# Shaping a minibinder against the strands of Cas2

A glutamine on one strand of the target gathers hydrogen bonds from both a loop and a helix of the starting binder. The target is the CRISPR-associated endoribonuclease Cas2 from Dethiosulfovibrio salsuginis, and the binder is a helical miniprotein of 81 residues. All structures and binding effects here are computed rather than measured, so they may be mistaken.

Target sequence: MIGMKSFYLVGYDIVSDKRRSKVASIMESFGYRVQYSLFECRLDRRDFGSMVKQLAPYVDKGQGDSIRIYRLCEACVSKAMYYGACPDPWERPEIII

Starting binder: SMITLEQLKQLLEDSEDPFEILQEYIRQNGLNFTPSAMRVMELMLASAKSPEEREAAAEFIAFILRKQMRRQAEEARRRNS

The two are predicted to dock like this:
């Protein structure tokens, strides 16, 4: 429904200090840091799309940059267990940009 | 002998208790993770039931470990210079 959120773990490996600082700044506006270059976020689909759009310019794949996102639905997080059919527009729990 | 990250990924996918395996690997390699980071990795492993989910969780965890290994190696090098 409108405002339904998913739990996202976002990890990144960015070569440039400048780009990495910008990625971290963006991530702090969307989620909570749990380790260096690892964030947890609770976002609906609209805010998730906004996050990905804002991150994309700062990822230089030619330099070896990557961002990985692991998605769990809130029901899965709440129960600490997951069976199969959590809806996922990506069809997998992991997204790489 | 310590195992490689690729060997660890396979153990995480196949084990009945993958979080215990992860914790031992982290301890043996001297990796420093916050309690919150450990909790989210535990959640990923506990939530992964299908083979596809287990593979995805293991891949993400290997990525996190590789990043942390590199960071701690760089920090050690800086302390020695």
């Amino acid at each position: 429904m409108i405002g339904m959120k998913s739990f996202y773990l976002v990890g990144y490996d960015i070569v440039s200090d400048k780009r990495r600082s910008k990625v971290a700044s963006i991530m702090e506006s969307f989620g909570y840091r749990v380790q260096y270059s690892l964030f947890e976020c609770r976002l609906d689909r609209r805010d998730f799309g906004s996050m990905v759009k804002q991150l994309a310019p700062y990822v230089d794949k030619g330099q070896g940059d990557s961002i990985r996102i692991y998605r769990l639905c809130e029901a899965c997080v709440s129960k600490a267990m997951y069976y199969g059919a959590c809806p996922d527009p990506w069809e997998r729990p992991e997204i790489i940009i | 002998s310590m195992i490689t990250l690729e060997q660890l990924k396979q153990l995480l996918e196949d084990s009945e208790d993958p979080f215990e395996i992860l914790q031992e690997y982290i301890r043996q390699n001297g990796l420093n993770f916050t309690p919150s980071a450990m909790r989210v990795m535990e959640l990923m492993l506990a939530s992964a039931k299908s083979p596809e989910e287990r593979e995805a969780a293991a891949e993400f965890i290997a990525f996190i470990l590789r990043k942390q290994m590199r960071r701690q190696a760089e920090e050690a090098r800086r302390r020695n210079s």

Each variant is made from, and compared with, the best design so far, called the parent.

## Along helix 4

What does K49→L/F63→R do? The binder's K49 is a loop residue with no steady target contact, while F63, on helix 4, lies against target G11, Y12, D13 and R68. The variant is predicted to bind far worse, and no reliable pose emerges. Trading a flat ring for a positive charge beside target R68 is a likely cause, though neither change is tested alone.

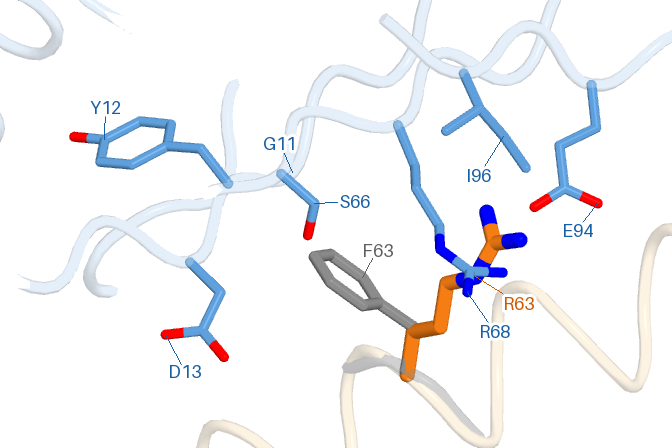
F63→R overlaid on the parent's pose, with the old side chain gray, the new one orange and target residues, including G11, Y12, D13 and R68, blue. These views use one predicted model apiece and draw its polar contacts as dashes; the text goes by what most predictions agree on, which may be fewer bonds.

How does E53→R fare, given that this helix 4 glutamate only grazes target Y70? It is expected to reduce affinity sharply, and the binder can no longer be placed with confidence. So faint a contact does not explain so large an effect.

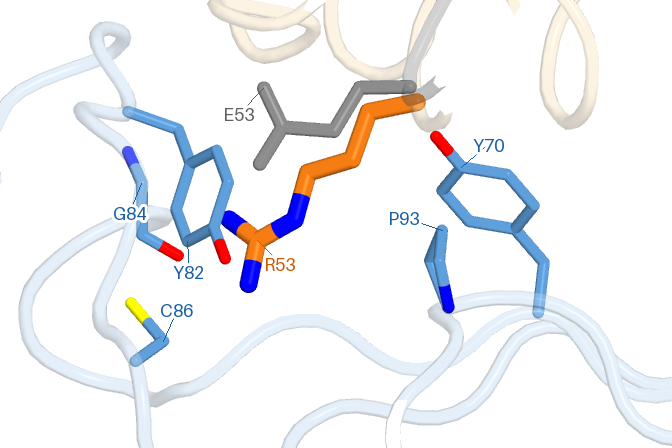
E53→R on the parent's pose, near target Y70, Y82 and P93.

What about R71→H, farther along the helix, where arginine rests on target Y36? This variant is predicted to bind better and becomes the parent. Histidine keeps the Y36 contact, while binder S47 gains target C76 and binder L43 loses target V77. A compact ring may suit the tyrosine better than a long, flexible, charged chain.

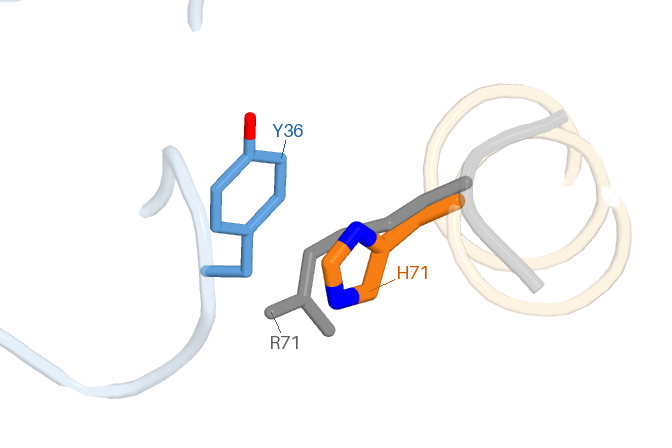
R71→H beside target Y36.

What follows from E52→W/H71→Y? On helix 4, E52 brushes target E91 and H71 leans on target Y36. The variant is about level by the score, so the parent stays. The tryptophan finds no lasting partner and the new tyrosine still meets Y36, suggesting that either ring can serve at position 71.

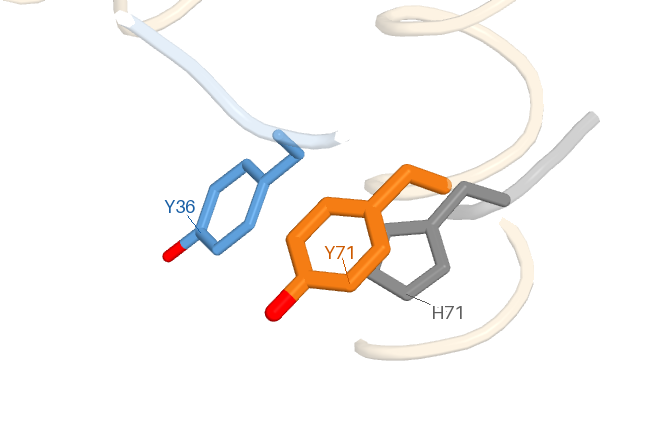
H71→Y beside target Y36.

## Where helices 3 and 4 cross the strands

How does A37→V affect helix 3, where alanine sits against target Q35? The change is expected to reduce affinity. Valine touches target V34, Q35 and L38, and new contacts form elsewhere, including a hydrogen bond from binder S36 to target E40. Yet binder M44 loses target L9, and binder F60 loses target L38. The branched side chain may wedge the helices out of their best fit.

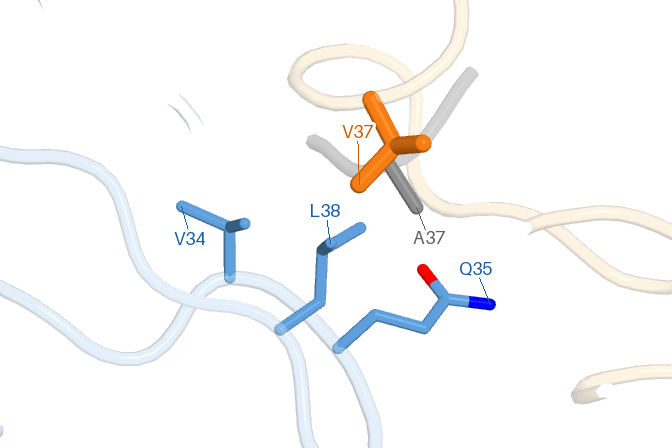
A37→V among target V34, Q35 and L38.

What happens with F60→N/H71→I? Binder F60, in helix 4, nestles among target L9, L38, R68, I69, Y70 and E94, and binder H71 touches target Y36. The pair is far inferior by the score. Isoleucine holds on to Y36, but asparagine retains only Y70 and E94. A small polar group probably leaves this largely hydrophobic patch unfilled, although the isoleucine may share the blame.

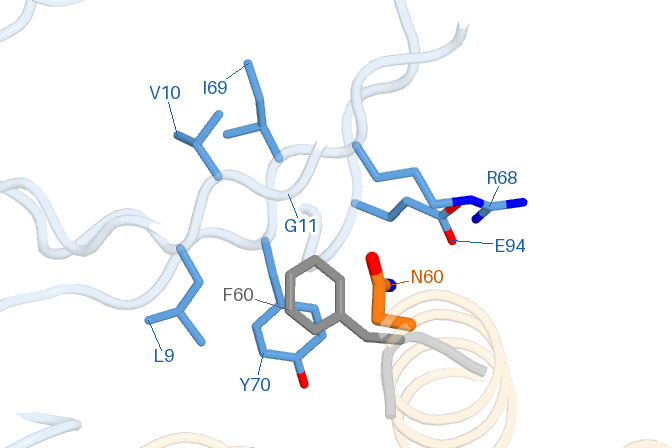
F60→N with target L9, R68, I69, Y70 and E94.

Does the charge reversal E55→K matter, where the helix 4 glutamate just reaches target R92? Predicted binding hardly moves, and the change is not kept. Lysine makes no steady contact, so the original charge pairing probably contributes little.

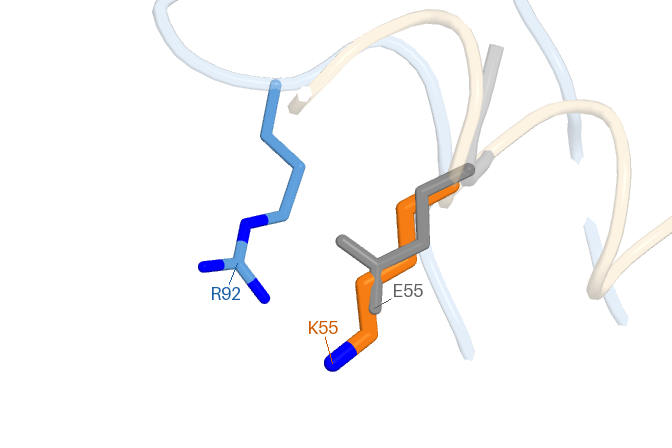
E55→K near target R92.

What comes of M44→F, where the helix 3 methionine covers target L9 and Y70? The variant is predicted to bind much worse. Phenylalanine keeps both partners and adds target L72 and W90, but the binder shifts: its A56, A57 and F60 lose target P93, Y70 and I69, respectively. The rigid ring seems to win its own contacts at the expense of helix 4.

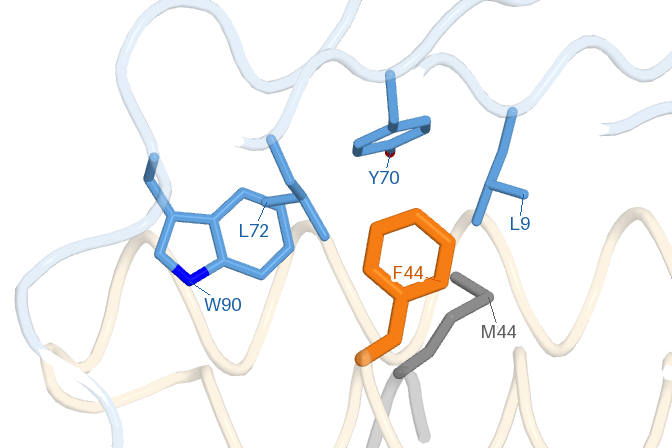
M44→F with target L9, Y70, L72 and W90.

And A57→L, where an alanine on helix 4 meets target Y70? This is expected to reduce affinity greatly. Leucine still touches Y70, and binder F60 loses target E94. The contacts say little about why, but the space beside the tyrosine may be too tight for leucine.

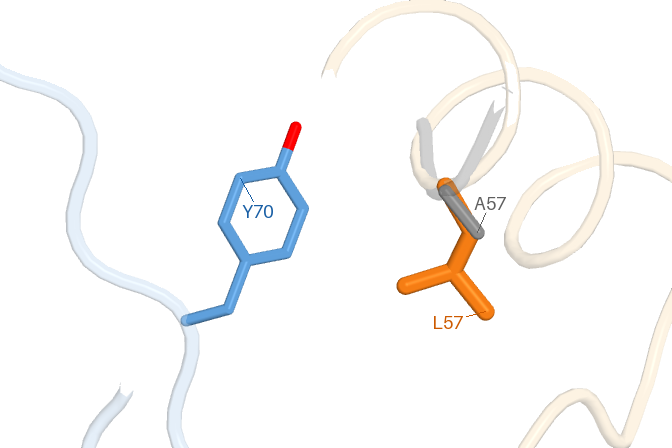
A57→L beside target Y70, with the parent overlaid on the variant's pose.

How does F60→W/R70→Y turn out? Binder F60 fills the patch around target L9, L38 and Y70, while binder R70, also on helix 4, forms a salt bridge with target D13. By the score the variant is far inferior, and it has no dependable pose. Tryptophan may be too large for the patch, but the lost salt bridge cannot be separated out here.

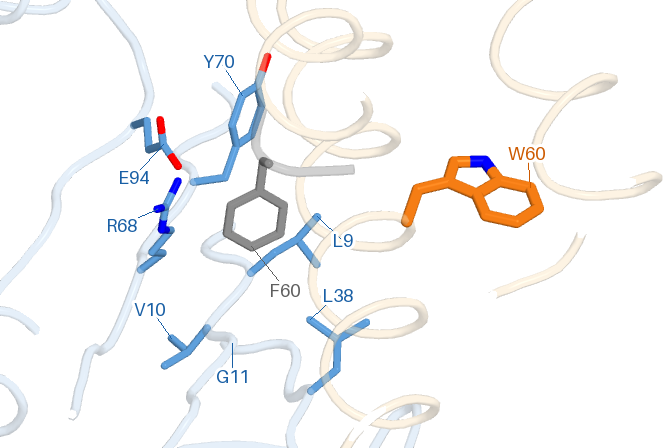
F60→W on the parent's pose, among target L9, L38, R68 and Y70.

What does A56→R/F60→L bring? It changes the same binder phenylalanine, along with an alanine one turn away that touches target P93. Much worse binding is predicted, with the binder's placement left uncertain. Leucine may cover too little of the patch, arginine may crowd the proline, or both.

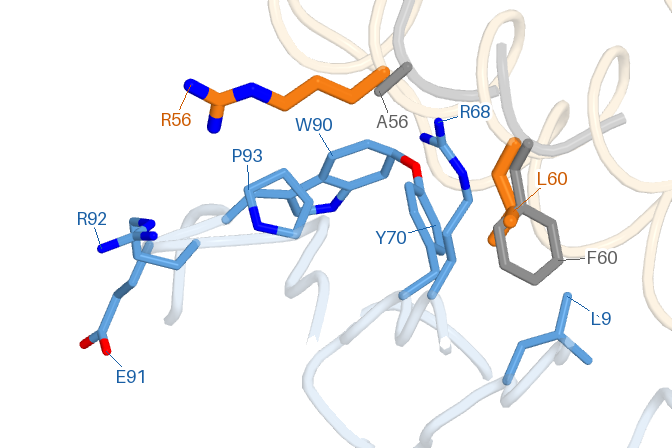
A56→R/F60→L with target L9, R68, Y70 and P93.

## Around target D13 and Q35

What if R70→F alone replaces the binder arginine that pairs with target D13? Affinity is expected to stay about the same, and the parent is retained. Phenylalanine has no steady partner, so this salt bridge appears dispensable. That points to tryptophan as the likelier problem in F60→W/R70→Y.

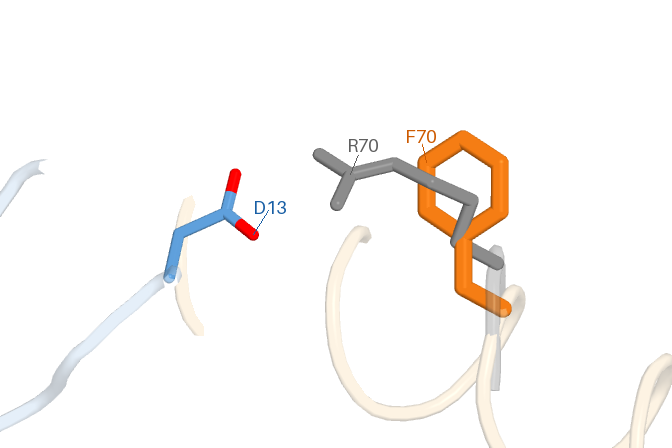
R70→F near target D13.

How does Q68→K play out, where the helix 4 glutamine hydrogen-bonds to target Q35? The variant is predicted to bind far worse and settles into no trustworthy pose. An amide can both donate and accept hydrogen bonds, whereas lysine only donates and brings a charge, which may suit this spot poorly.

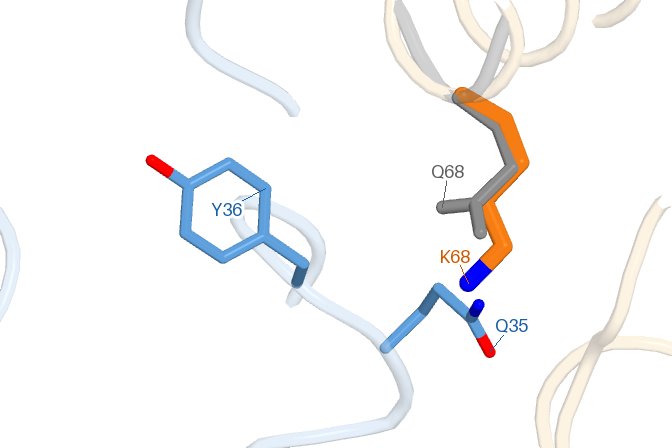
Q68→K on the parent's pose, beside target Q35 and Y36.

What is the effect of A37→M/E55→Y? Binder A37 lies against target Q35, and binder E55 skims target R92. Together the changes are expected to reduce affinity steeply. Methionine meets target V34 instead of Q35, and tyrosine finds no steady contact. Binder T34 loses hydrogen bonds to target Q35 and the V34 backbone, and binder M44 again loses target L9. Given the valine result, crowding at position 37 is the likelier cause.

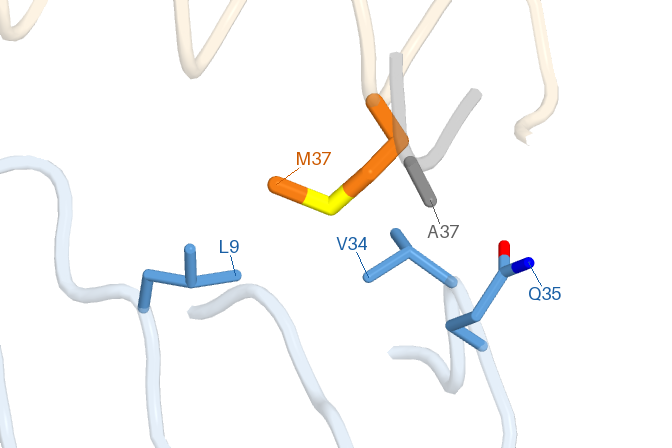
A37→M with target L9, V34 and Q35.

Where does F33→V lead, in the binder loop whose phenylalanine rests on target Q35? The score puts it roughly even with the parent, and it is not carried forward. Valine scarcely reaches Q35, which suggests that the ring's contact adds little.

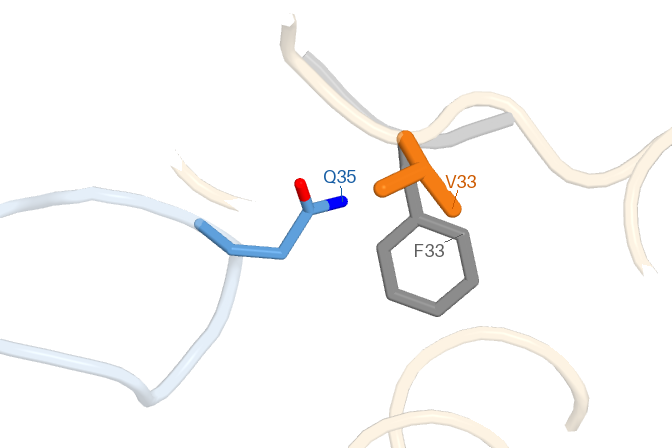
F33→V near target Q35.

What about F33→I/K67→Q? Binder F33 rests on target Q35, while K67, on helix 4, touches target Y36 and forms a salt bridge with target D13. The pair is expected to enhance affinity, and this variant becomes the parent. Isoleucine only brushes Q35. Glutamine lies against target D13 and S37 without the salt bridge, and binder F60 loses target E94. A neutral amide may be cheaper to bury than lysine, but neither change is isolated, so neither can take the credit.

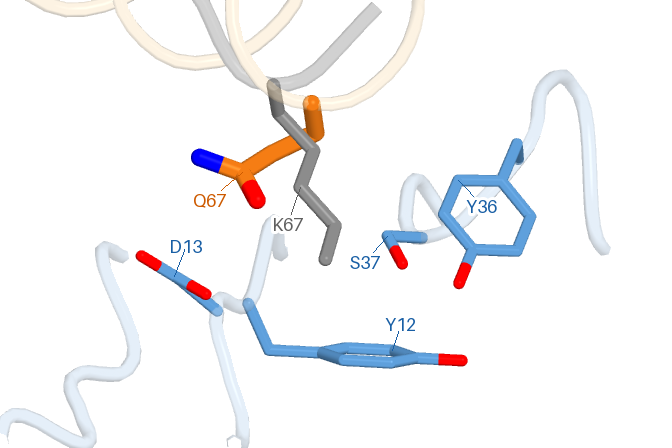
K67→Q with target Y12, D13, Y36 and S37.

## Helix 3 and the margins of the interface

Does R39→E/E75→Q make a difference? These residues, on binder helices 3 and 4, have no steady contact with the target. The variant is predicted to bind about as well as the parent and is not kept. The new side chains also stay clear, which probably explains the result.

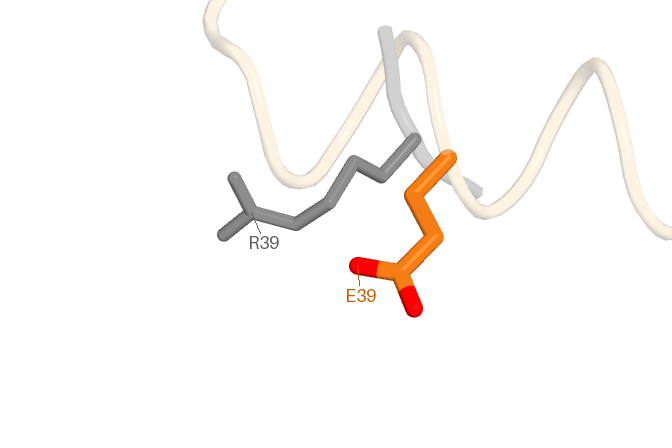
R39→E, with no target residue close enough to draw.

How does V40→L fare, where the helix 3 valine sits on target L9? Expected affinity is essentially unchanged, so the parent stands. Leucine adds target F7 and V34, and binder L43 gains target A80, but binder S36 loses V34. The gains and the loss may offset each other.

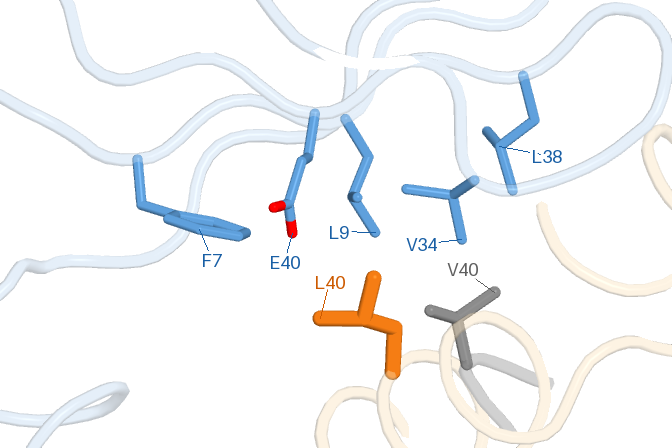
V40→L among target F7, L9, V34, L38 and E40.

## The interface as a whole

The best design carries F33→I/K67→Q/R71→H. It is predicted to bind far better than the starting binder, with a confidently modelled interface.

Final binder: SMITLEQLKQLLEDSEDPFEILQEYIRQNGLNITPSAMRVMELMLASAKSPEEREAAAEFIAFILRQQMRHQAEEARRRNS

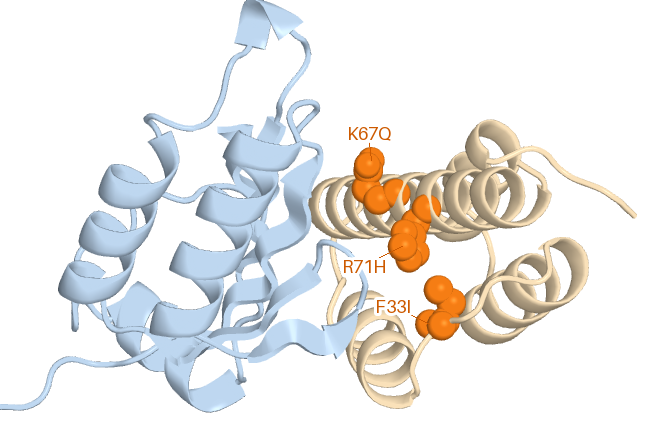
The final complex, with the target pale blue, the binder pale orange and the side chains changed by F33→I/K67→Q/R71→H as orange spheres.

What, then, does this target want? The predictions favor phenylalanines at binder positions 60 and 63, spread over the strands around target L9, G11 and R68, although replacements there were only tested alongside other changes. Around them they favor a flexible methionine at 44 and small side chains at 37, 57 and perhaps 56, with valine or leucine at 40. Target Q35 is best served by hydrogen bonds from the binder's N32 backbone, T34 and Q68. Near target Y36, histidine is preferred to arginine at binder position 71, and glutamine at 67 is favored together with isoleucine at 33.

The predictions argue against extra bulk at binder positions 37, 44 and 57, against lysine at 68 and, for reasons the contacts leave unclear, against arginine at 53. Neither an individual salt bridge to target D13 nor a longer set of contacts reliably improves predicted affinity. What the predictions seem to reward is keeping both helices seated closely on the strands.